Interviewer: The target is the thiamine biosynthesis protein ThiS from Verrucomicrobiota: MRVFVNDQPREIAAETPLAVLMGGLGLAERKGIAAALNGAVVSRSEWVNRRLTAGDRVIVIQATQGG

The starting design is a 94-residue minibinder: SSAPEIELYYLTRYMEEGLSGRQVLDLLLEAINELIAIGQSAENIEGMIKRFVEAFEGYDPEYEYIFSTALEMVKKQPDLEKFIEELKEEFAGL

The two are predicted to dock like this:
């Protein structure tokens, strides 16, 4: 199924949890990361429980750098 | 602006800018006041602050301290006018 990550299309398996998507982006263990699903921030503790559906829009927000 | 839009805007500000502790606090107060202005409850504001704590866990000790302290304070003082004054007093030295 197709979702959008920062406006870029991405093909993923049906019913993929947000945590698995973030892991595929290399971000699951990184600090200073947030995700919004369809305009609403999803807490990091909820990523494992939030299943994605076709057409979902995920915004990944990364802290720029500490220095 | 809706509550999710307000939250996302301020979270993006924290992520995209190198902020001092004072600036982190000032933006948090700004976000809280915007949520109050659209009728959000203390529970809604607690939820936002909790999401900020989770976003910055292990990233920056000052961000983490400010957000976690604010989270504990709103849990103890859900009267938002008193919460805001207590939060300002807690961090008056920033």
């Amino acid at each position: 199924m197709r979702v959008f990550v920062n406006d870029q299309p991405r093909e993923i398996a049906a019913e993929t949890p947000l945590a698995v998507l973030m892991g595929g982006l290399g971000l699951a263990e990184r600090k200073g990361i947030a995700a919004a699903l369809n305009g609403a921030v999803v807490s990091r503790s909820e990523w494992v429980n939030r299943r994605l559906t076709a057409g979902d829009r995920v915004i990944v927000i990364q802290a720029t750098q500490g220095g | 602006s809706s509550a999710p839009e307000i939250e996302l805007y301020y979270l993006t500000r924290y992520m995209e800018e190198g902020l001092s502790g004072r600036q982190v606090l000032d933006l948090l107060l700004e976000a809280i006041n915007e949520l109050i202005a659209i009728g959000q409850s203390a529970e809604n504001i607690e939820g936002m602050i909790k999401r900020f704590v989770e976003a910055f866990e292990g990233y920056d000790p000052e961000y983490e301290y400010i957000f976690s302290t604010a989270l504990e304070m709103v849990k103890k003082q859900p009267d938002l006018e008193k919460f805001i004054e207590e939060l300002k007093e807690e961090f008056a030295g920033l």

How does it sit?

Designer: On binder helix 1, Pro4, Glu7, Leu8 and Leu11 cover target Ala34, Ala36, Ala40 and Val41. Binder Met15 lies across target Gly32 to Ala34 and Ile61 to Ala63, with a backbone hydrogen bond to Thr64. From helix 3, Arg51 meets target Val41 and Ser43, and Glu54 hydrogen-bonds to Arg44 and Ser45. Binder Tyr59, in a loop, rests on target Lys31, Gly32 and Ala63. Every structure and binding outcome here is computed, not measured.

Interviewer: Take binder edits Pro4 to Val, Leu8 to Asp and Tyr59 to Lys, at the contacts with target Ala40, Val41 and Lys31, respectively. Will the variant engage more strongly?

Designer: No, far less strongly in the prediction, with no reliable pose. Asp may bury a charge against nonpolar target residues, and Lys may repel target Lys31.

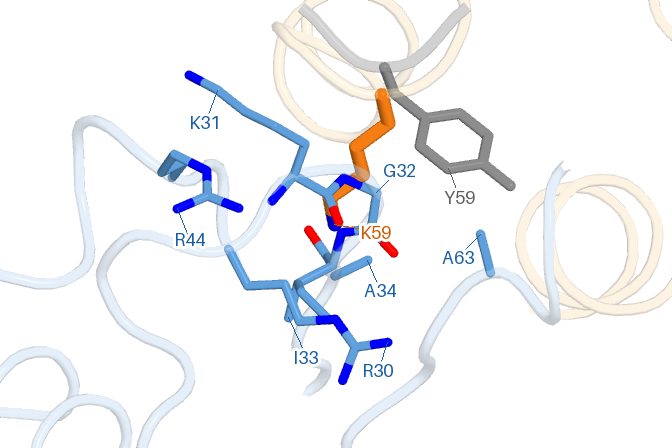
Tyr59 to Lys, overlaid on the starting pose near Lys31 and Ala63, with the old side chain gray, the new orange and target residues blue. Throughout, dashed lines are the polar contacts of just the one model drawn; the text goes by what most predictions agree on, which may be fewer bonds.

Interviewer: Met15 to Leu, Ala55 to Trp and Tyr59 to Gly change both residues on target Ala63 and one grazing Ile33. An upgrade?

Designer: No, a large predicted downgrade, without a trustworthy pose. Gly removes the ring and Trp may crowd the target.

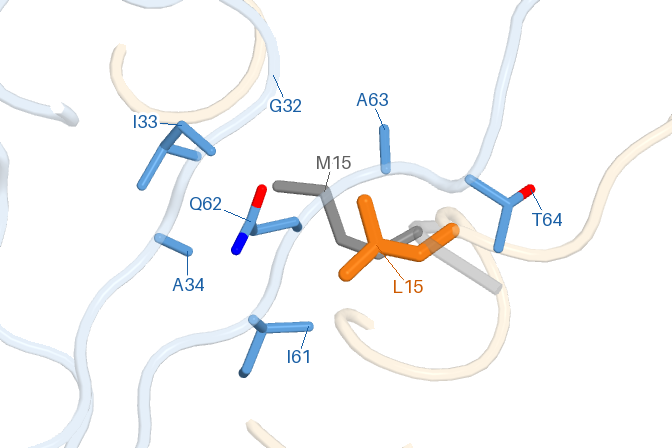
Met15 to Leu, overlaid on the starting pose near target Ile33 and Ile61.

Interviewer: Leu11 and Arg51 touch target Val41, while Glu17 and Glu57 brush Thr64 and Lys31. True or false: Leu11 to Tyr, Glu17 to Ala, Arg51 to Ala and Glu57 to Gln strengthen binding.

Designer: False; predicted binding is much weaker and the placement uncertain. Altering both Val41 contacts may be responsible.

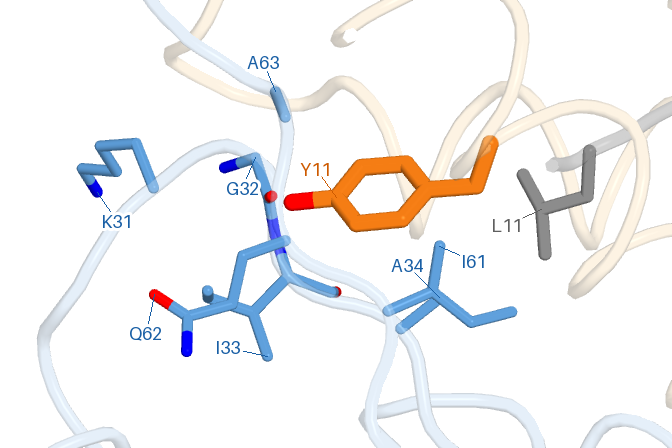
Leu11 to Tyr, overlaid on the starting pose near target Ala34 and Ile61.

Interviewer: Any benefit from Asn44 to Asp, Tyr59 to Phe and Tyr63 to His? Only Tyr59 has steady contacts, around target Gly32.

Designer: Yes, a predicted benefit, and this becomes the current lead. Phe59 adds target Gln65, binder Leu8 gains Gly39, and binder Glu16 gains Ile61. The ring may fit better without its hydroxyl, though no edit is isolated.

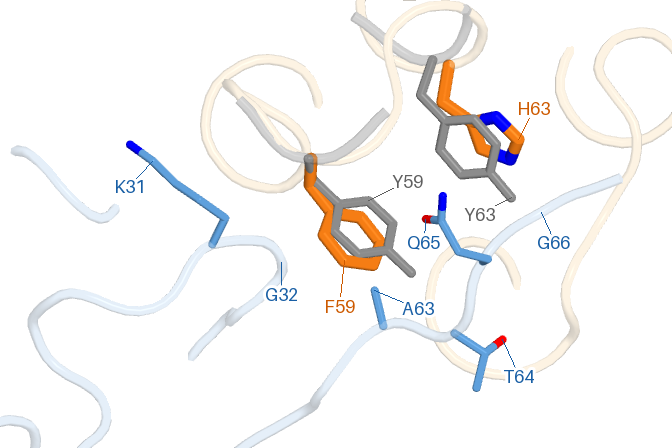
Tyr59 to Phe and Tyr63 to His, near target Lys31, Ala63 and Gln65.

Interviewer: Phe52 in helix 3 makes no lasting target contact. Will Phe52 to Tyr tighten the hold?

Designer: Yes, the modelled hold is stronger, so Tyr52 stays. It has no steady contact either, leaving the gain unexplained.

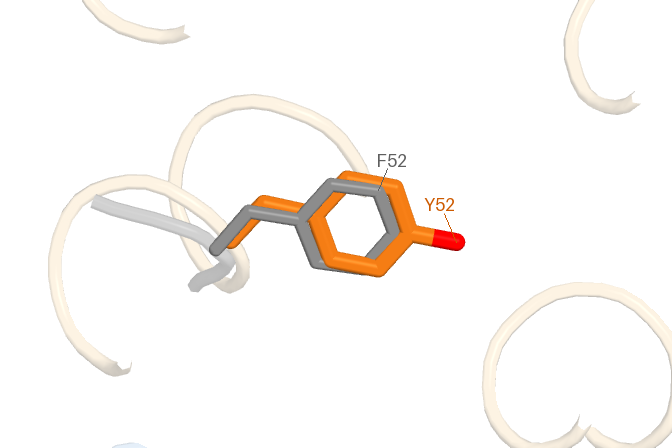
Phe52 to Tyr, with no target residue close enough to draw.

Interviewer: Tyr14 to Ile, Asn33 to Glu, Glu34 to Lys and Phe67 to Met all replace residues without steady target contacts. An upgrade?

Designer: Yes, a predicted upgrade, and all four join the current lead. None gains a steady contact, but binder Phe59 adds target Thr64, while binder Glu54 loses a bond to Ser45. The effect is presumably indirect.

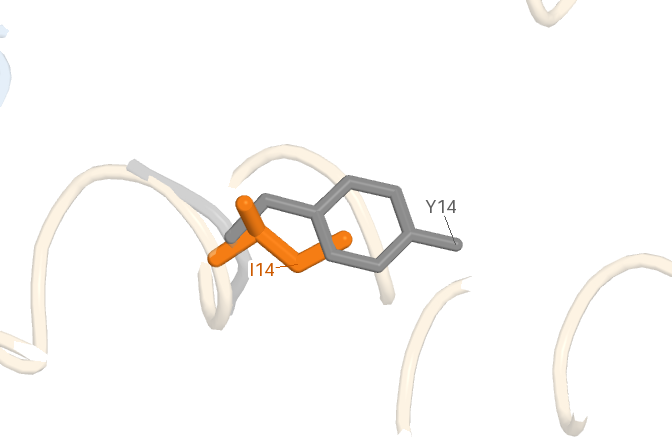
Tyr14 to Ile, with no target residue within drawing range.

Interviewer: Leu11 touches target Val41, Leu19 bonds backbone to backbone with Gly67, and Gly58 skims Lys31. True or false: Leu11 to Gly, Leu19 to Val and Gly58 to Ile improve binding.

Designer: False; computed binding falls sharply, and no dependable pose emerges. Gly removes nonpolar packing and may loosen helix 1.

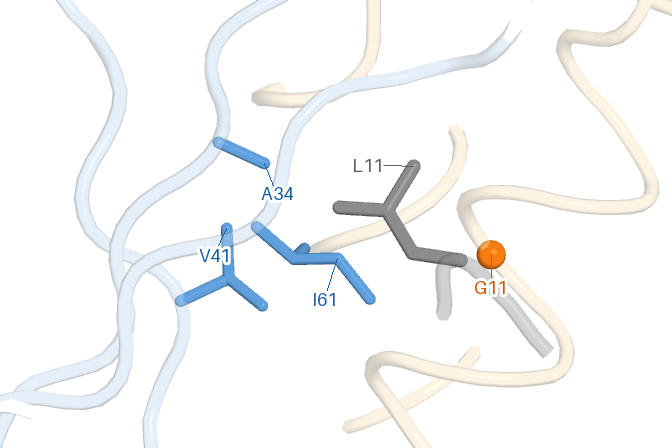
Leu11 to Gly, beside target Ala34, Val41 and Ile61.

Interviewer: Met15 spans the target strands, Gly18's backbone bonds to Gly67, and Glu54 bonds to Ser43 and Arg44. Any benefit from Met15 to Arg, Gly18 to Asn and Glu54 to Gln?

Designer: None. They're a major predicted liability, with the pose unresolved. Arg plausibly forces charge onto a nonpolar patch.

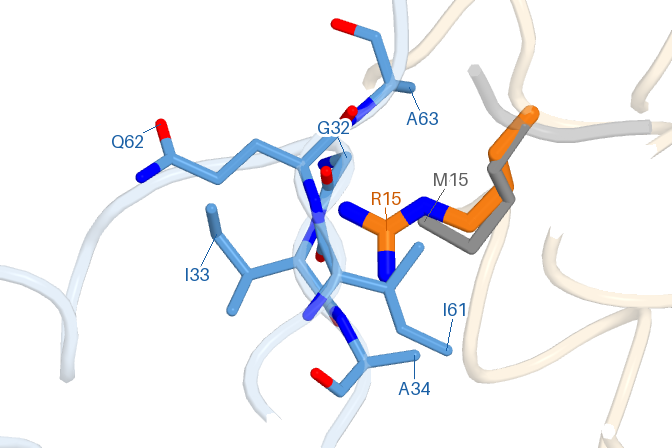
Met15 to Arg, overlaid on the lead's pose near target Ile33 and Ile61.

Interviewer: Arg51 lies against target Val41 and Ser43; Asp60 and His63 graze Gly66. Will Arg51 to Asn, Asp60 to His and His63 to Gln strengthen engagement?

Designer: No, it is expected to be far weaker. Asn51 hardly reaches its partners, probably being too short. Binder Glu54 gains bonds to target Ser45, but binder Gly18 and Leu19 release Gly67.

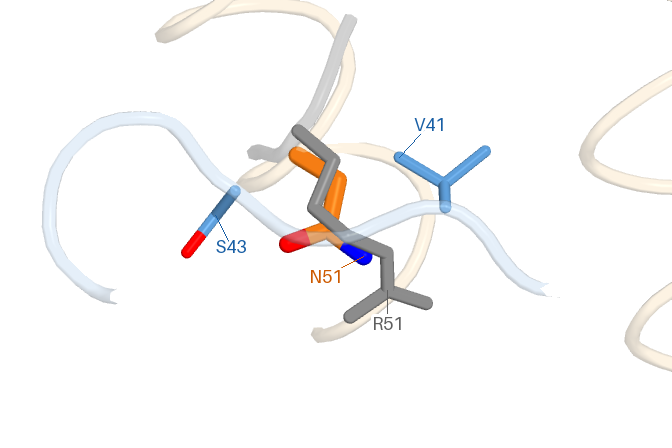
Arg51 to Asn, beside target Val41 and Ser43.

Interviewer: Is Gln23 to Glu, off the interface in helix 2, an upgrade?

Designer: No, it's a sideways move in the prediction, and isn't kept. The new charge has no steady target partner.

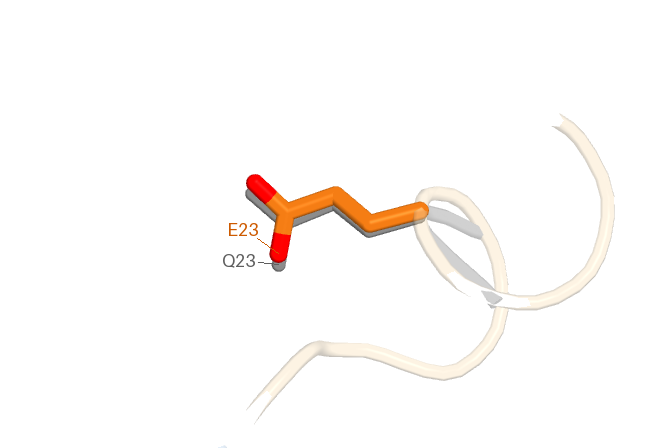
Gln23 to Glu, with no target residue near enough to show.

Interviewer: Glu16 touches target Ile61, and its backbone bonds to Thr64. True or false: Glu16 to Tyr strengthens binding.

Designer: False; modelled binding gets weaker. Tyr adds packing on target Gln62 and a bond to Val60's backbone, but binder Leu19 loses Gly67. The ring may disturb the neighbouring loop.

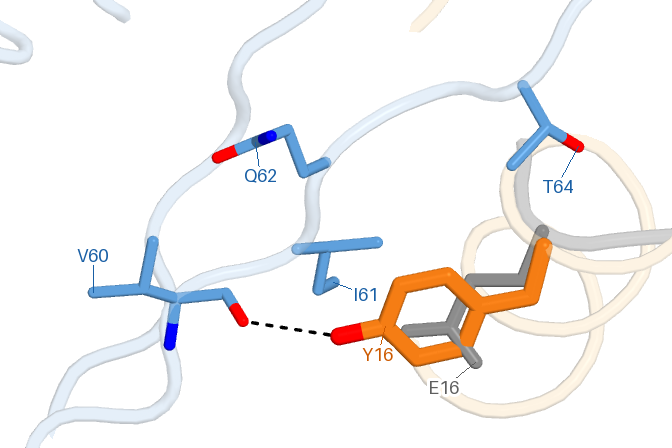
Glu16 to Tyr, beside target Val60, Ile61, Gln62 and Thr64.

Interviewer: Any benefit from Leu11 to Tyr, Glu16 to Thr and Gly58 to Asn, at the contacts with target Val41, Ile61 and Lys31?

Designer: None; the predicted cost is large. Tyr11 adds target Ala34 and Ile61, and Asn58 settles against Lys31. But Thr16 loses Ile61, and binder Met15 loses Gly32 and Ile33, perhaps displaced by the ring.

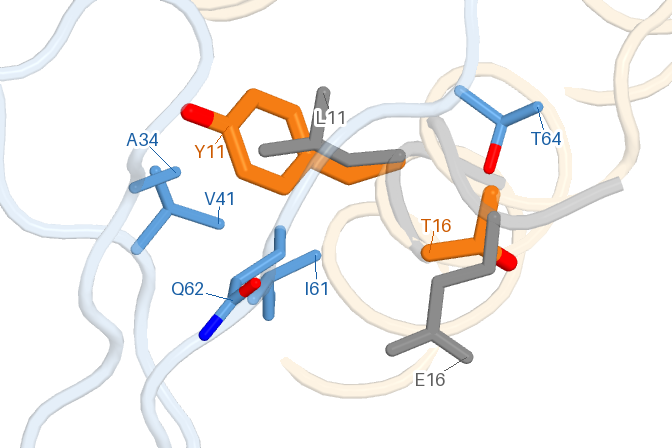
Leu11 to Tyr and Glu16 to Thr, near target Val41, Ile61 and Thr64.

Interviewer: Glu16 touches target Ile61, Glu54 bonds to Ser43 and Arg44, and Phe56 and Gly58 brush Ala63 and Lys31. Will Glu16 to Met, Glu54 to Lys, Phe56 to Tyr and Gly58 to Asp grip harder?

Designer: No, the predicted grip weakens. Met16 preserves its contacts and Asp58 forms a salt bridge with target Lys31. However, Lys54 loses the hydrogen bonds, probably because it cannot accept them as Glu does.

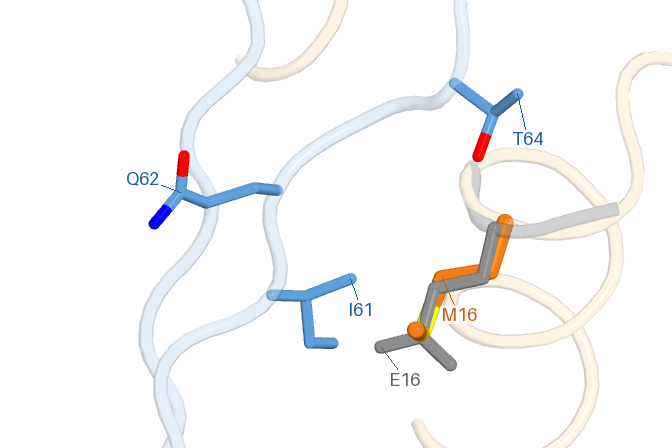
Glu16 to Met, beside target Ile61, Gln62 and Thr64.

Interviewer: Phe59 covers target Lys31, Gly32 and Ala63 to Gln65, Asp60 skims Gly66, and Tyr65 and Met67 lack steady contacts. Are Phe59 to Lys, Asp60 to Asn, Tyr65 to Lys and Met67 to Phe an upgrade?

Designer: No, a steep computed downgrade, with no convincing pose. Again, Lys replaces a broad ring with positive charge near target Lys31, a plausible cause.

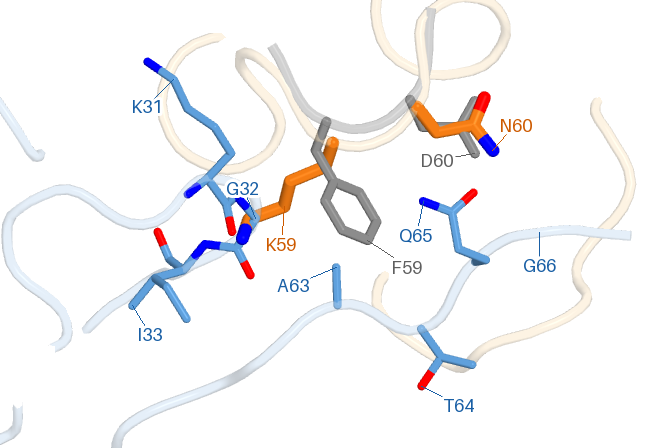
Phe59 to Lys and Asp60 to Asn, overlaid on the lead's pose near target Lys31 and Gln65.

Interviewer: True or false: Leu8 to Val, Glu16 to Arg and Glu54 to Asp, at the contacts with target Ala36, Ile61 and Ser43, improve binding.

Designer: False; predicted binding is much weaker. Val8 only grazes its patch, Arg16 loses target Ile61, and Asp54 touches Ser43 without hydrogen bonding. Val and Asp seem too short.

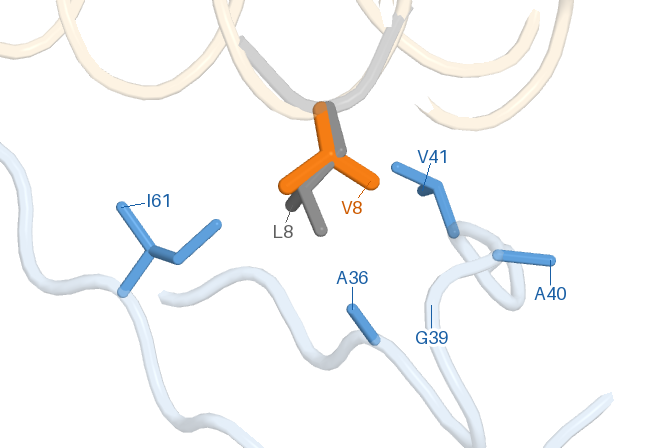
Leu8 to Val, near target Ala36, Gly39 and Val41.

Interviewer: Any benefit from Glu16 to Asp, Phe59 to Tyr and Asp60 to Glu, which sit by target Ile61, Ala63 and Gly66?

Designer: None. They're a predicted liability. Asp16 loses target Ile61, Tyr59 loses Thr64 and Gln65, and the backbone bonds to Gly67 vanish. That fits a preference for Phe without proving it.

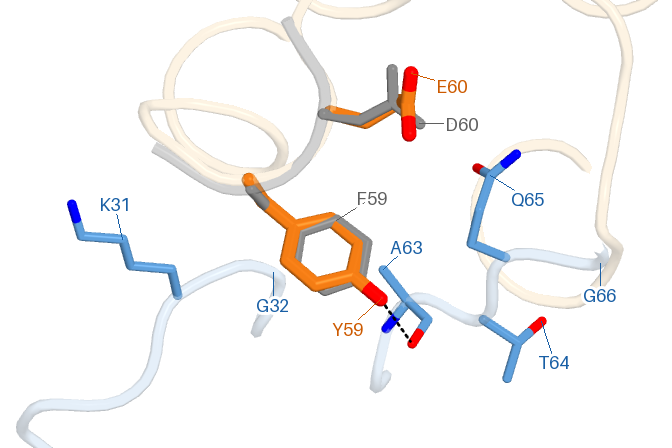
Phe59 to Tyr and Asp60 to Glu, near target Ala63, Thr64 and Gln65.

Interviewer: Will Glu16 to Asp, Glu54 to Lys and Ala55 to Leu bind more strongly? The originals touch target Ile61, Ser43 and, lightly, Ala34.

Designer: No, far less strongly by prediction, with no credible placement. Lys may repel target Arg44, and Leu, like Trp earlier, may lack room.

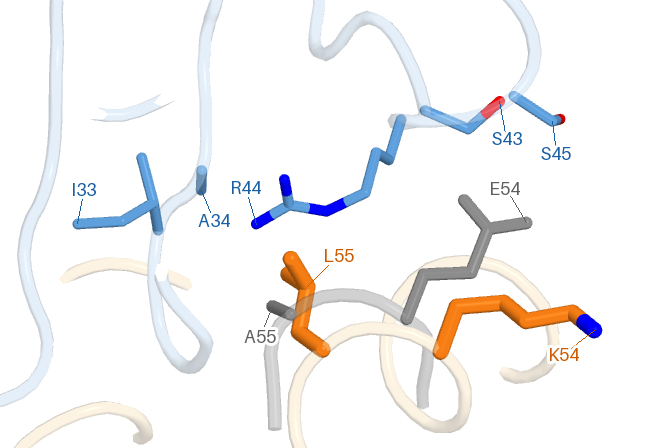
Ala55 to Leu and Glu54 to Lys, overlaid on the lead's pose near target Ala34 and Arg44.

Interviewer: Are Leu8 to Phe, Met15 to Ile and Glu16 to Asp an upgrade? Leu8 covers target Ala36, and the other two share Ile61.

Designer: No, a large modelled downgrade. Phe8 reaches target Ile59 and Ile61, and Asp16 bonds to Thr64 and Gly66. Yet Ile15 retains only Gly32 and Ala63, and the Gly67 bonds disappear. Branched Ile probably cannot stretch across the strands like Met.

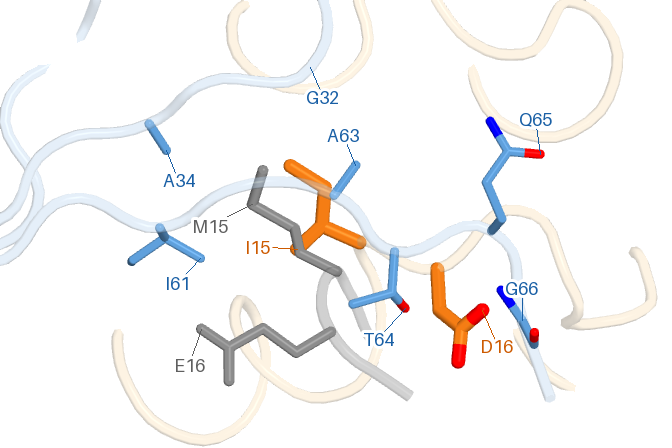
Met15 to Ile and Glu16 to Asp, near target Gly32, Ile61 and Thr64.

Interviewer: Which design is best overall?

Designer: The current lead, predicted to bind far better than the start, with a confident interface. It carries Tyr14 to Ile, Asn33 to Glu, Glu34 to Lys, Asn44 to Asp, Phe52 to Tyr, Tyr59 to Phe, Tyr63 to His and Phe67 to Met.

Its sequence is: SSAPEIELYYLTRIMEEGLSGRQVLDLLLEAIEKLIAIGQSAEDIEGMIKRYVEAFEGFDPEHEYIMSTALEMVKKQPDLEKFIEELKEEFAGL

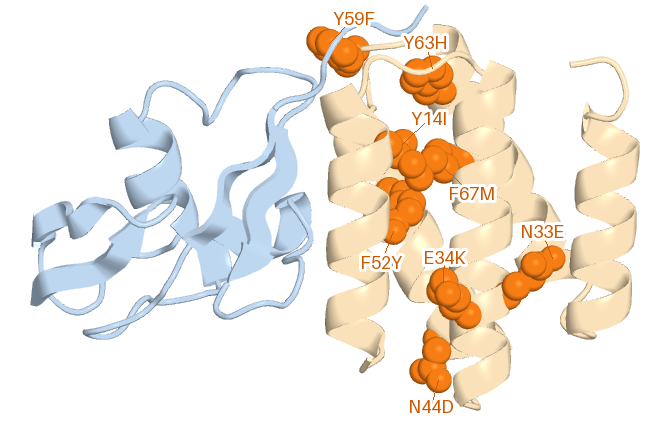
The final complex, with the target pale blue, the binder pale orange and side chains changed from the start as orange spheres.

Interviewer: What does this target want from a binder?

Designer: The predictions favor nonpolar Leu8 and Leu11 over target Val41, flexible Met15 across the strands, and Phe59 between target Lys31 and Gln65. They also favor the reach of binder Glu16 and Arg51, Glu54 accepting hydrogen bonds at target Ser43 and Arg44, and a loop holding target Gly67.

They disfavor charge at binder positions 8, 15 and 59, bulk at 11 and 55, and shortened contact residues. Most edits come in groups, so these preferences are inferences. Extra contacts don't guarantee a predicted gain, and positions off the interface can contribute.